# A minibinder against a gammaproteobacterial ASCH domain

The binder covered a largely nonpolar surface of an ASCH domain-containing protein from Gammaproteobacteria, where short helices and their neighboring loops expose aromatic and aliphatic side chains.

Target sequence: MKALSIRQPWAWLIVNGFKGVENRSWHTKYRGPILVHAAKGLTRREYDEAYRFVEGIDPLLAGMIPSFEVILRGGIVGFTHIINSVDQATADPWFVGPKGFILSTSGVLPFTPLKGRLSFFETGLGLSPRNKSFVLVPEEEL

Starting binder, 80 residues: DELDEDEPGLFLVQKTITLYKVKDGKKTVMRQVTNNYGIHPTLKKAKKFSDEITKAIEKNFSKYKGVEVVIDPELHRLDQ

On the target, Trp12, Asn16 and Phe18 lay beside a helical patch formed by Leu60, Leu61, Gly63 and Met64, with Asp58 at its edge. Pro66, Val70, Leu72 and the loop from Val108 to Phe111 continued the surface. The binder met it with its second strand, flanked by its first strand and second helix.

All structures and effects here were computed, with a prediction rather than an experiment deciding each outcome. Each mutant was built on the baseline, the best design up to that point, and compared with it. Edited residues always belong to the binder, and the residues they touched belong to the target.

## The middle of the second strand

The first mutant was Thr34Ile/Asn36Asp. Thr34 had grazed Asn16, while Asn36 had only brushed Leu72, Val108 and Leu109. The pair was predicted to stabilize the complex and became the baseline. Asp36 now packed against Leu72, Ile34 had no lasting contact, and binder Leu19 reached target Leu60. Closer seating may explain the gain, as may isoleucine's preference for strands, but neither edit was tested alone.

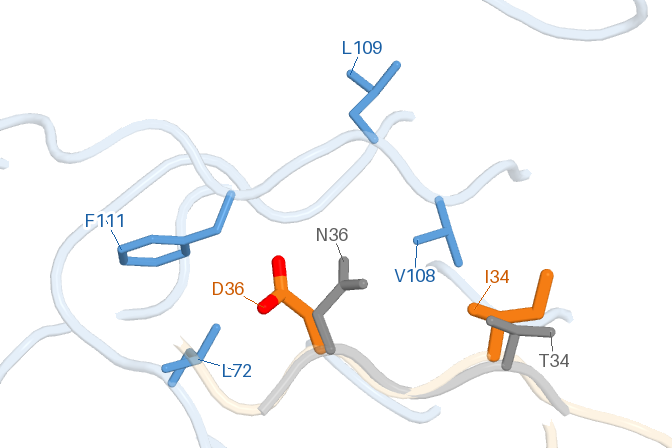
Asn36Asp and Thr34Ile near target Leu72, Val108, Leu109 and Phe111, with old side chains gray, new ones orange and target residues blue. Dashes in these pictures mark polar contacts in a single prediction; a bond that most other predictions lack is treated as absent in the text.

Leu10Glu/Val33Ala changed a loop residue with no steady contact and a valine resting on Trp12, Phe18 and Met64. Computed binding went up, and both edits were carried forward. Glu10 made no steady contact either, while Ala33 kept Trp12 and Phe18 and exchanged Met64 for Asn16. Binder Ile34 gained a backbone hydrogen bond to Asn16 and packed on Val108, although binder Tyr37 left Pro66. The smaller side chain plausibly let the strand settle closer. In this baseline, binder Asp36 also hydrogen-bonded to the backbone of Phe111.

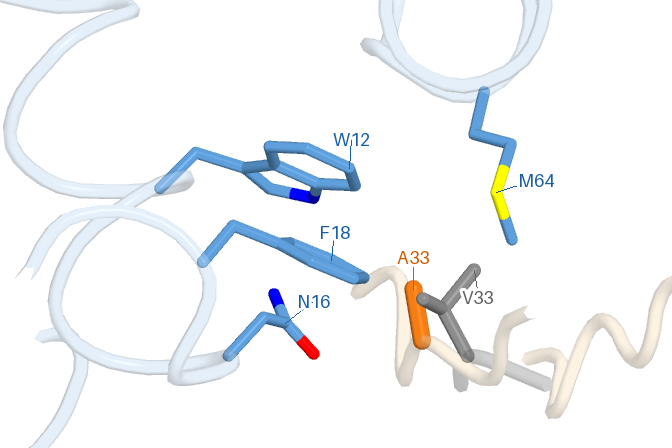
Val33Ala beside target Trp12, Asn16, Phe18 and Met64.

## The binder's periphery

Leu12Asp/Lys21Arg altered two first-strand residues, neither in steady contact with the target. Predicted affinity was far lower. The new residues also lacked contacts, but the binder shifted, and its Arg31, Phe49 and Phe61 lost target Leu61, Val70 and Leu60, respectively. Aspartate suits strands poorly and may have disturbed the fold.

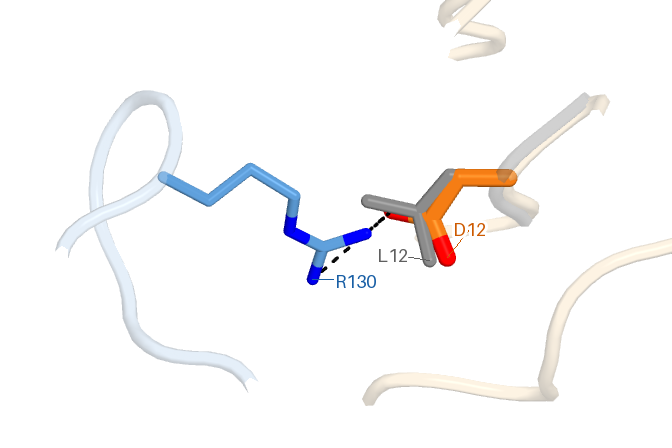
Leu12Asp with target Arg130, the old binder laid onto the new pose.

In Asn60Phe/Leu75Phe, the helical asparagine had barely reached Gly63, and the third-strand leucine had no regular partner. The edits were predicted to be very harmful. Phe60 packed on Gly63, Phe75 found no partner, and binder Leu12 picked up Pro110. These added contacts do not explain the loss.

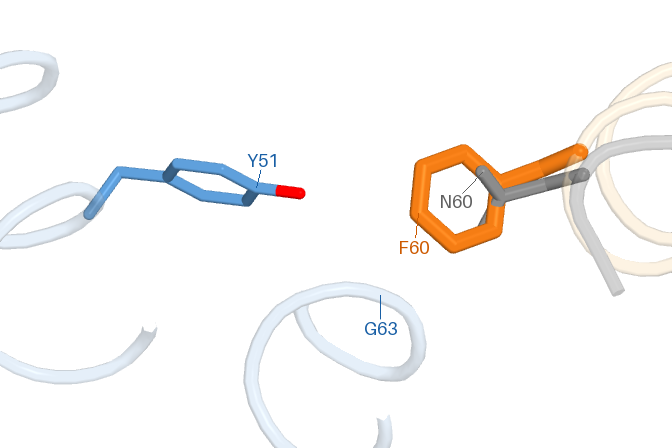
Asn60Phe near target Tyr51 and Gly63.

Lys21Arg/Asn60Phe combined edits at the noncontacting lysine and the asparagine near Gly63. Computed binding fell sharply, and no reliable pose emerged. A bulky ring may fit badly at binder position 60, but Arg21 had also appeared in another unfavorable pair, so the blame could not be assigned.

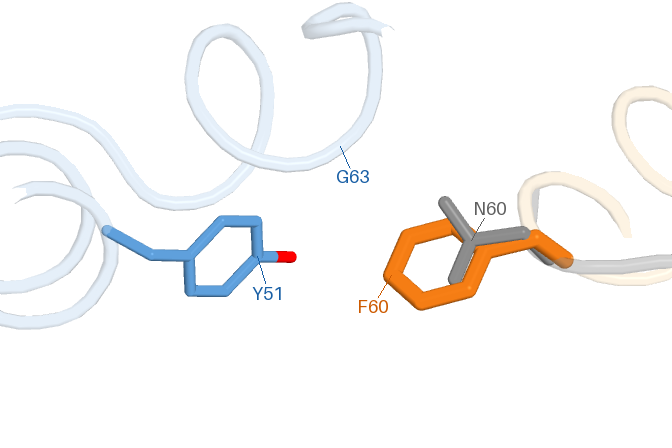
Asn60Phe near target Tyr51 and Gly63, the mutant laid onto the baseline's pose.

## The helical patch and the outer loops

Arg31Val/Phe61Arg replaced two well-connected residues. Arg31 had lain across Phe18, Leu61 and Met64 while forming a salt bridge with Asp58, and Phe61 had covered Leu60, Gly63 and Met64. The mutant was predicted to destabilize the complex severely, and it could not be placed with confidence. Valine cannot pair with Asp58, and arginine brings charge to a greasy surface, so either edit could have been responsible.

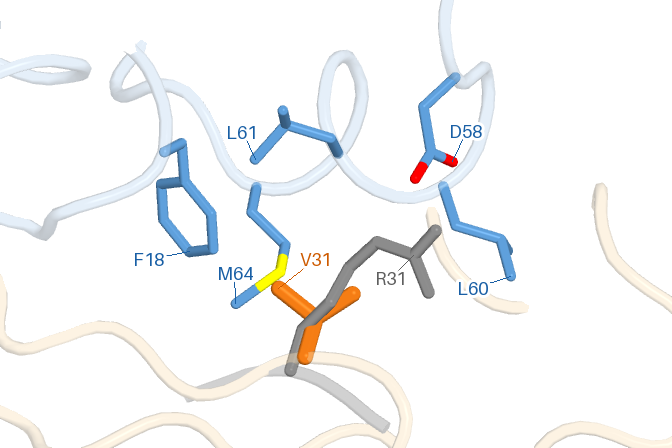
Arg31Val with target Phe18, Asp58, Leu60, Leu61 and Met64.

Ile17Leu/Asp36Gln changed an isoleucine touching Met64 and the aspartate that met Leu72 and the Phe111 backbone. The pair was predicted to be harmless but no help, so the baseline stayed. Leu17 only skimmed Met64. Gln36 kept the aspartate's contacts, packed on Pro110 and Phe111, and added a hydrogen bond to the Leu109 backbone. Its longer reach may have offset looser packing at position 17, or both changes may have mattered little.

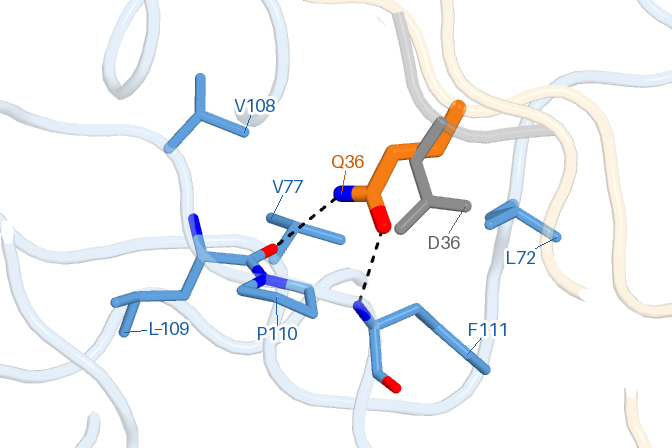
Asp36Gln with target Leu72, Val77 and the loop from Val108 to Phe111.

Arg31Gln/Phe49Ile replaced the arginine paired with Asp58 and a helical phenylalanine lying on Val70. It was predicted to diminish binding greatly. Gln31 preserved the packing on Phe18, Leu61 and Met64 but had no salt bridge, and Ile49 no longer held Val70. The missing charge and the shorter side chain were both plausible causes.

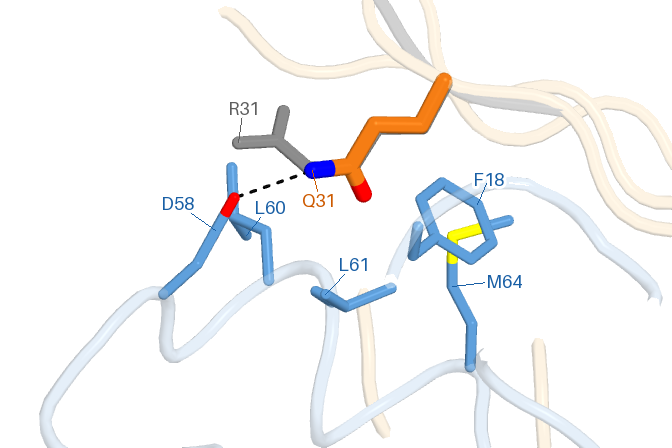
Arg31Gln with target Phe18, Asp58, Leu60, Leu61 and Met64.

Gln14Glu/Arg31Lys altered that same arginine along with a glutamine that grazed Pro110. Predicted affinity was essentially unchanged, and the baseline was retained. Glu14 had no steady partner. Lys31 kept the salt bridge and the nonpolar contacts, and added Leu60. This suggested that a long hydrocarbon stem with a positive tip was what the site needed, and that either basic residue could supply it.

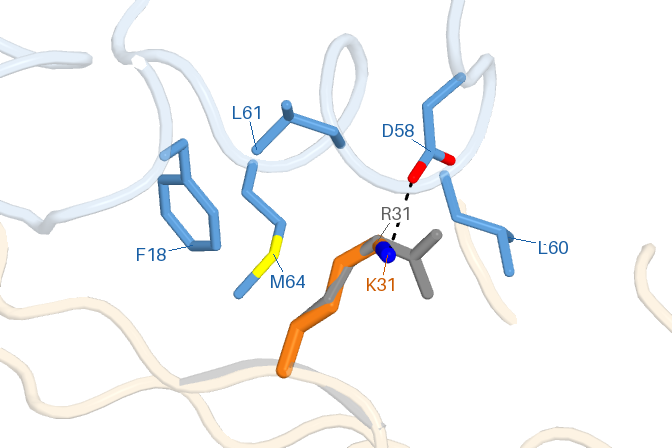
Arg31Lys with target Phe18, Asp58, Leu60, Leu61 and Met64.

Tyr37Leu/Phe49Leu exchanged the aromatic rings resting on Val70. Computed binding went down. Leu37 barely met Val70 and Leu72, and Leu49 lost steady contact. Leucine kept the nonpolar character but apparently lacked the reach and breadth to cover this loop.

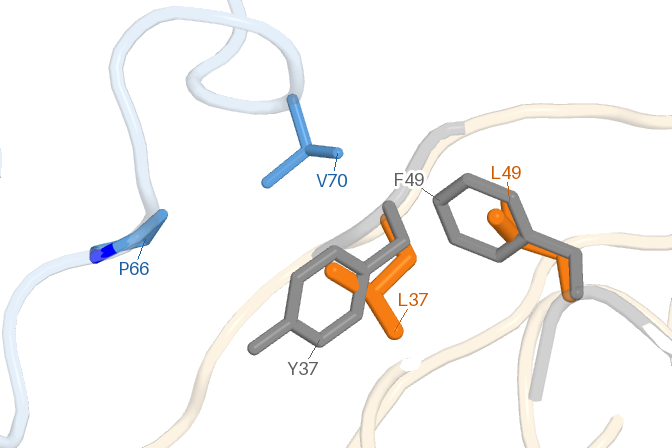
Tyr37Leu and Phe49Leu near target Pro66 and Val70.

Tyr37Phe/Phe61Arg changed the tyrosine on Val70 and the ring over Leu60, Gly63 and Met64. Predicted affinity was much lower. Phe37 still packed on Val70, whereas Arg61 held nothing steadily. Binder Arg31 lost Phe18 and Leu61, and binder Asn35 lost its hydrogen bond to the Met64 backbone. A new salt bridge from binder Glu10 to Arg130 did not compensate. Uncovering the helical patch seemed the likelier cause, although Phe61Arg was never tested alone.

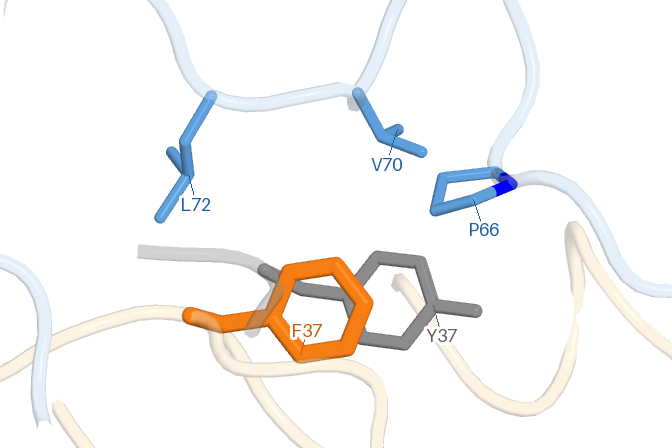
Tyr37Phe near target Pro66, Val70 and Leu72.

Arg31Leu/Ile34Asn replaced the Asp58 partner and the isoleucine that packed on Val108 and bonded through its backbone to Asn16. The pair was predicted to be harmful. Asn34 retained both interactions, and Leu31 packed on Phe18, Leu60, Leu61 and Met64. The salt bridge was the evident casualty, consistent with the other uncharged replacements at position 31, though asparagine may also have weakened the strand.

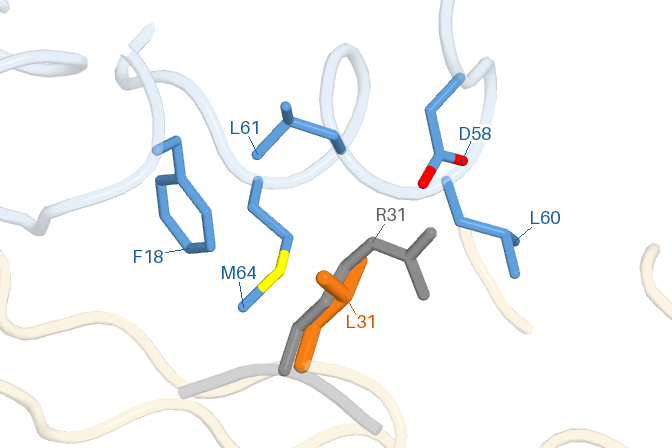
Arg31Leu with target Phe18, Asp58, Leu60, Leu61 and Met64.

## The two strands against the target

In Leu19Met/Asp36Ser, the leucine had rested on Leu60 and Met64, and the aspartate had touched Leu72 and bonded to Phe111. Computed binding dropped steeply. Met19 kept both partners, but binder Phe61 came off target Leu60. Ser36 retained Leu72 without the hydrogen bond, probably because it was too short to reach the loop's backbone.

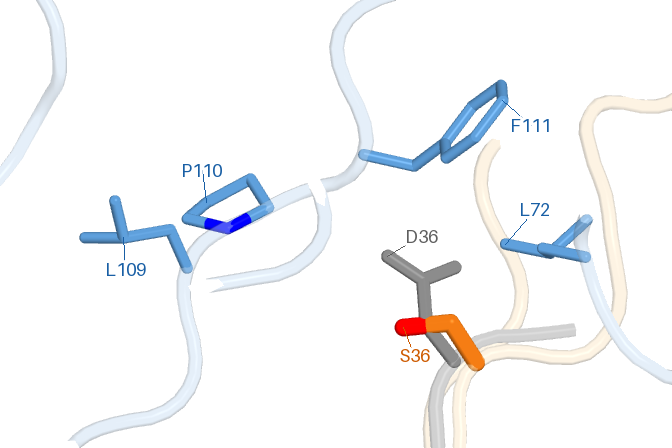
Asp36Ser with target Leu72, Leu109, Pro110 and Phe111.

Ala33Ile/Gly38Ile enlarged the alanine against Trp12, Asn16 and Phe18 and a glycine that brushed Leu72. The edits were predicted to destabilize the complex strongly. Ile33 traded Asn16 for Met64, recreating the starting valine's contacts, and Ile38 packed on Val70. Binder Ile34 lost both Val108 and its bond to Asn16. The extra bulk seemed to prop the strand away from the target.

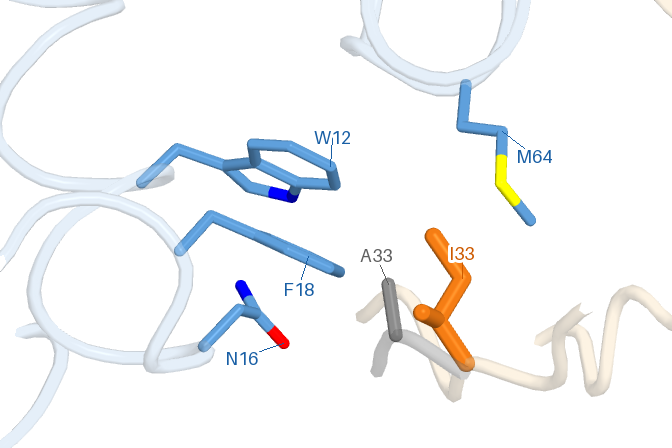
Ala33Ile beside target Trp12, Asn16, Phe18 and Met64.

Leu19Val/Phe49Gly trimmed the leucine on Leu60 and Met64 and removed the ring on Val70. Predicted affinity was far lower, with no dependable pose from which to read contacts. Nonpolar surface was lost in two places, and glycine may also have loosened the binder's helix.

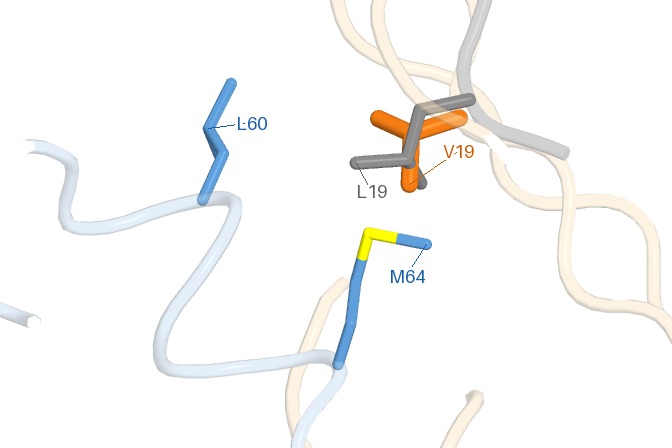
Leu19Val near target Leu60 and Met64.

Ala33Val/Asn35Leu changed the alanine facing Trp12, Asn16 and Phe18, together with an asparagine that packed on Trp12 and Pro66 and hydrogen-bonded to Trp12 and the Met64 backbone. The mutant was predicted to diminish binding markedly. The binder moved, leaving Val33 on Met64 alone and Leu35 against Trp12, Phe18 and Met64. Binder Met30 and Arg31 also lost packing. Leucine could not make the amide's hydrogen bonds, which had probably fixed the strand's position, and valine may have added crowding.

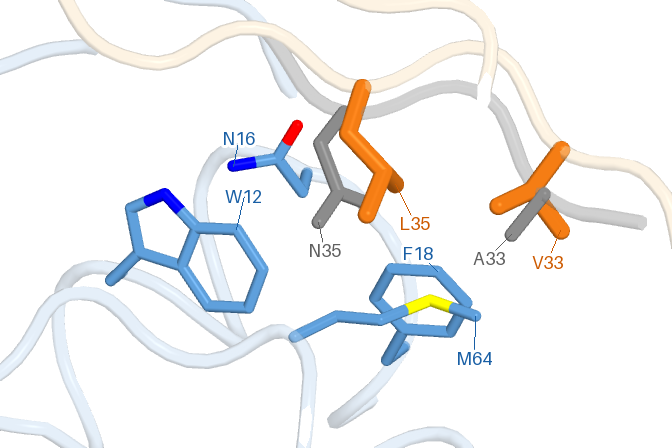
Asn35Leu and Ala33Val with target Trp12, Asn16, Phe18 and Met64, the old binder laid onto the new pose.

Leu19Val/Gly38Ala shortened the residue on Leu60 and Met64 and added a methyl group to the glycine near Leu72. This was predicted to be very harmful. Val19 reached only Met64, Ala38 still just brushed Leu72, and binder Arg31 slipped off Phe18 and Leu61. Valine may have been too short, or position 38 may have needed glycine, since every mutant containing either change lost heavily.

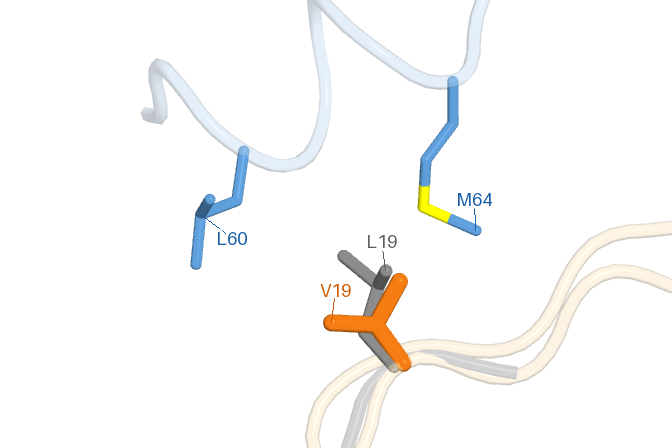
Leu19Val near target Leu60 and Met64.

Leu19Met/Asp36Met revisited the leucine over Leu60 and Met64 and the aspartate by Leu72 and Phe111. Computed binding went down, though less than with Leu19Met/Asp36Ser. Met19 again kept its partners, while binder Met30 left Leu60. Met36 packed on Leu72, Pro110 and Phe111 without a hydrogen bond. Its broader packing may have partly replaced that bond, but any cost of the shared Leu19Met remained unknown.

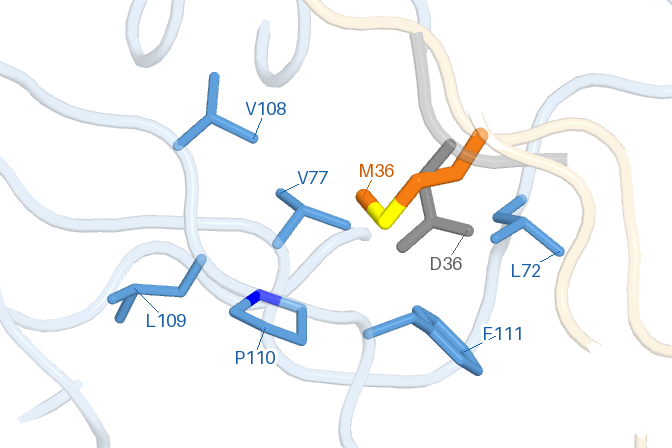
Asp36Met with target Leu72, Val77 and the loop from Val108 to Phe111.

## The whole interface

The best design overall carried Leu10Glu/Val33Ala/Thr34Ile/Asn36Asp. Its predicted affinity was far higher than that of the starting binder, and its interface was modelled with confidence.

Final binder: DELDEDEPGEFLVQKTITLYKVKDGKKTVMRQAINDYGIHPTLKKAKKFSDEITKAIEKNFSKYKGVEVVIDPELHRLDQ

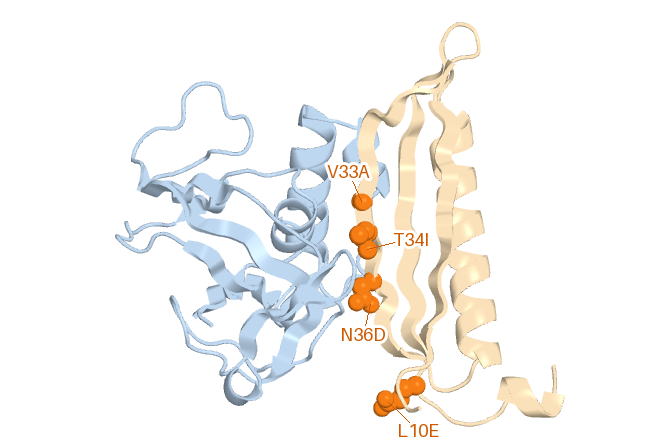
The final complex, with the target pale blue, the binder pale orange and side chains that differ from the start as orange spheres.

Because edits came in pairs, the preferences of single positions were inferences. Along the binder's second strand, the predictions favored a long, positive side chain at 31, arginine or lysine, lying across target Phe18, Leu61 and Met64 to reach Asp58. They favored a small residue at 33, with the backbone of 34 bonded to target Asn16, and asparagine at 35 for target Trp12 and the Met64 backbone. At 36, aspartate or glutamine could bond to the backbone of target Phe111.

Around that strand, the predictions favored nonpolar cover: binder Leu19 and Phe61 over target Leu60 and Met64, supported by binder Ile17, Met30 and Tyr64, and aromatic rings at binder positions 37 and 49 over target Val70. They argued against a neutral residue at binder position 31, added bulk at 33, 38 or 60, shorter side chains at 19 or 49, arginine at 61, and giving up the hydrogen bonds at 35 and 36 for extra packing.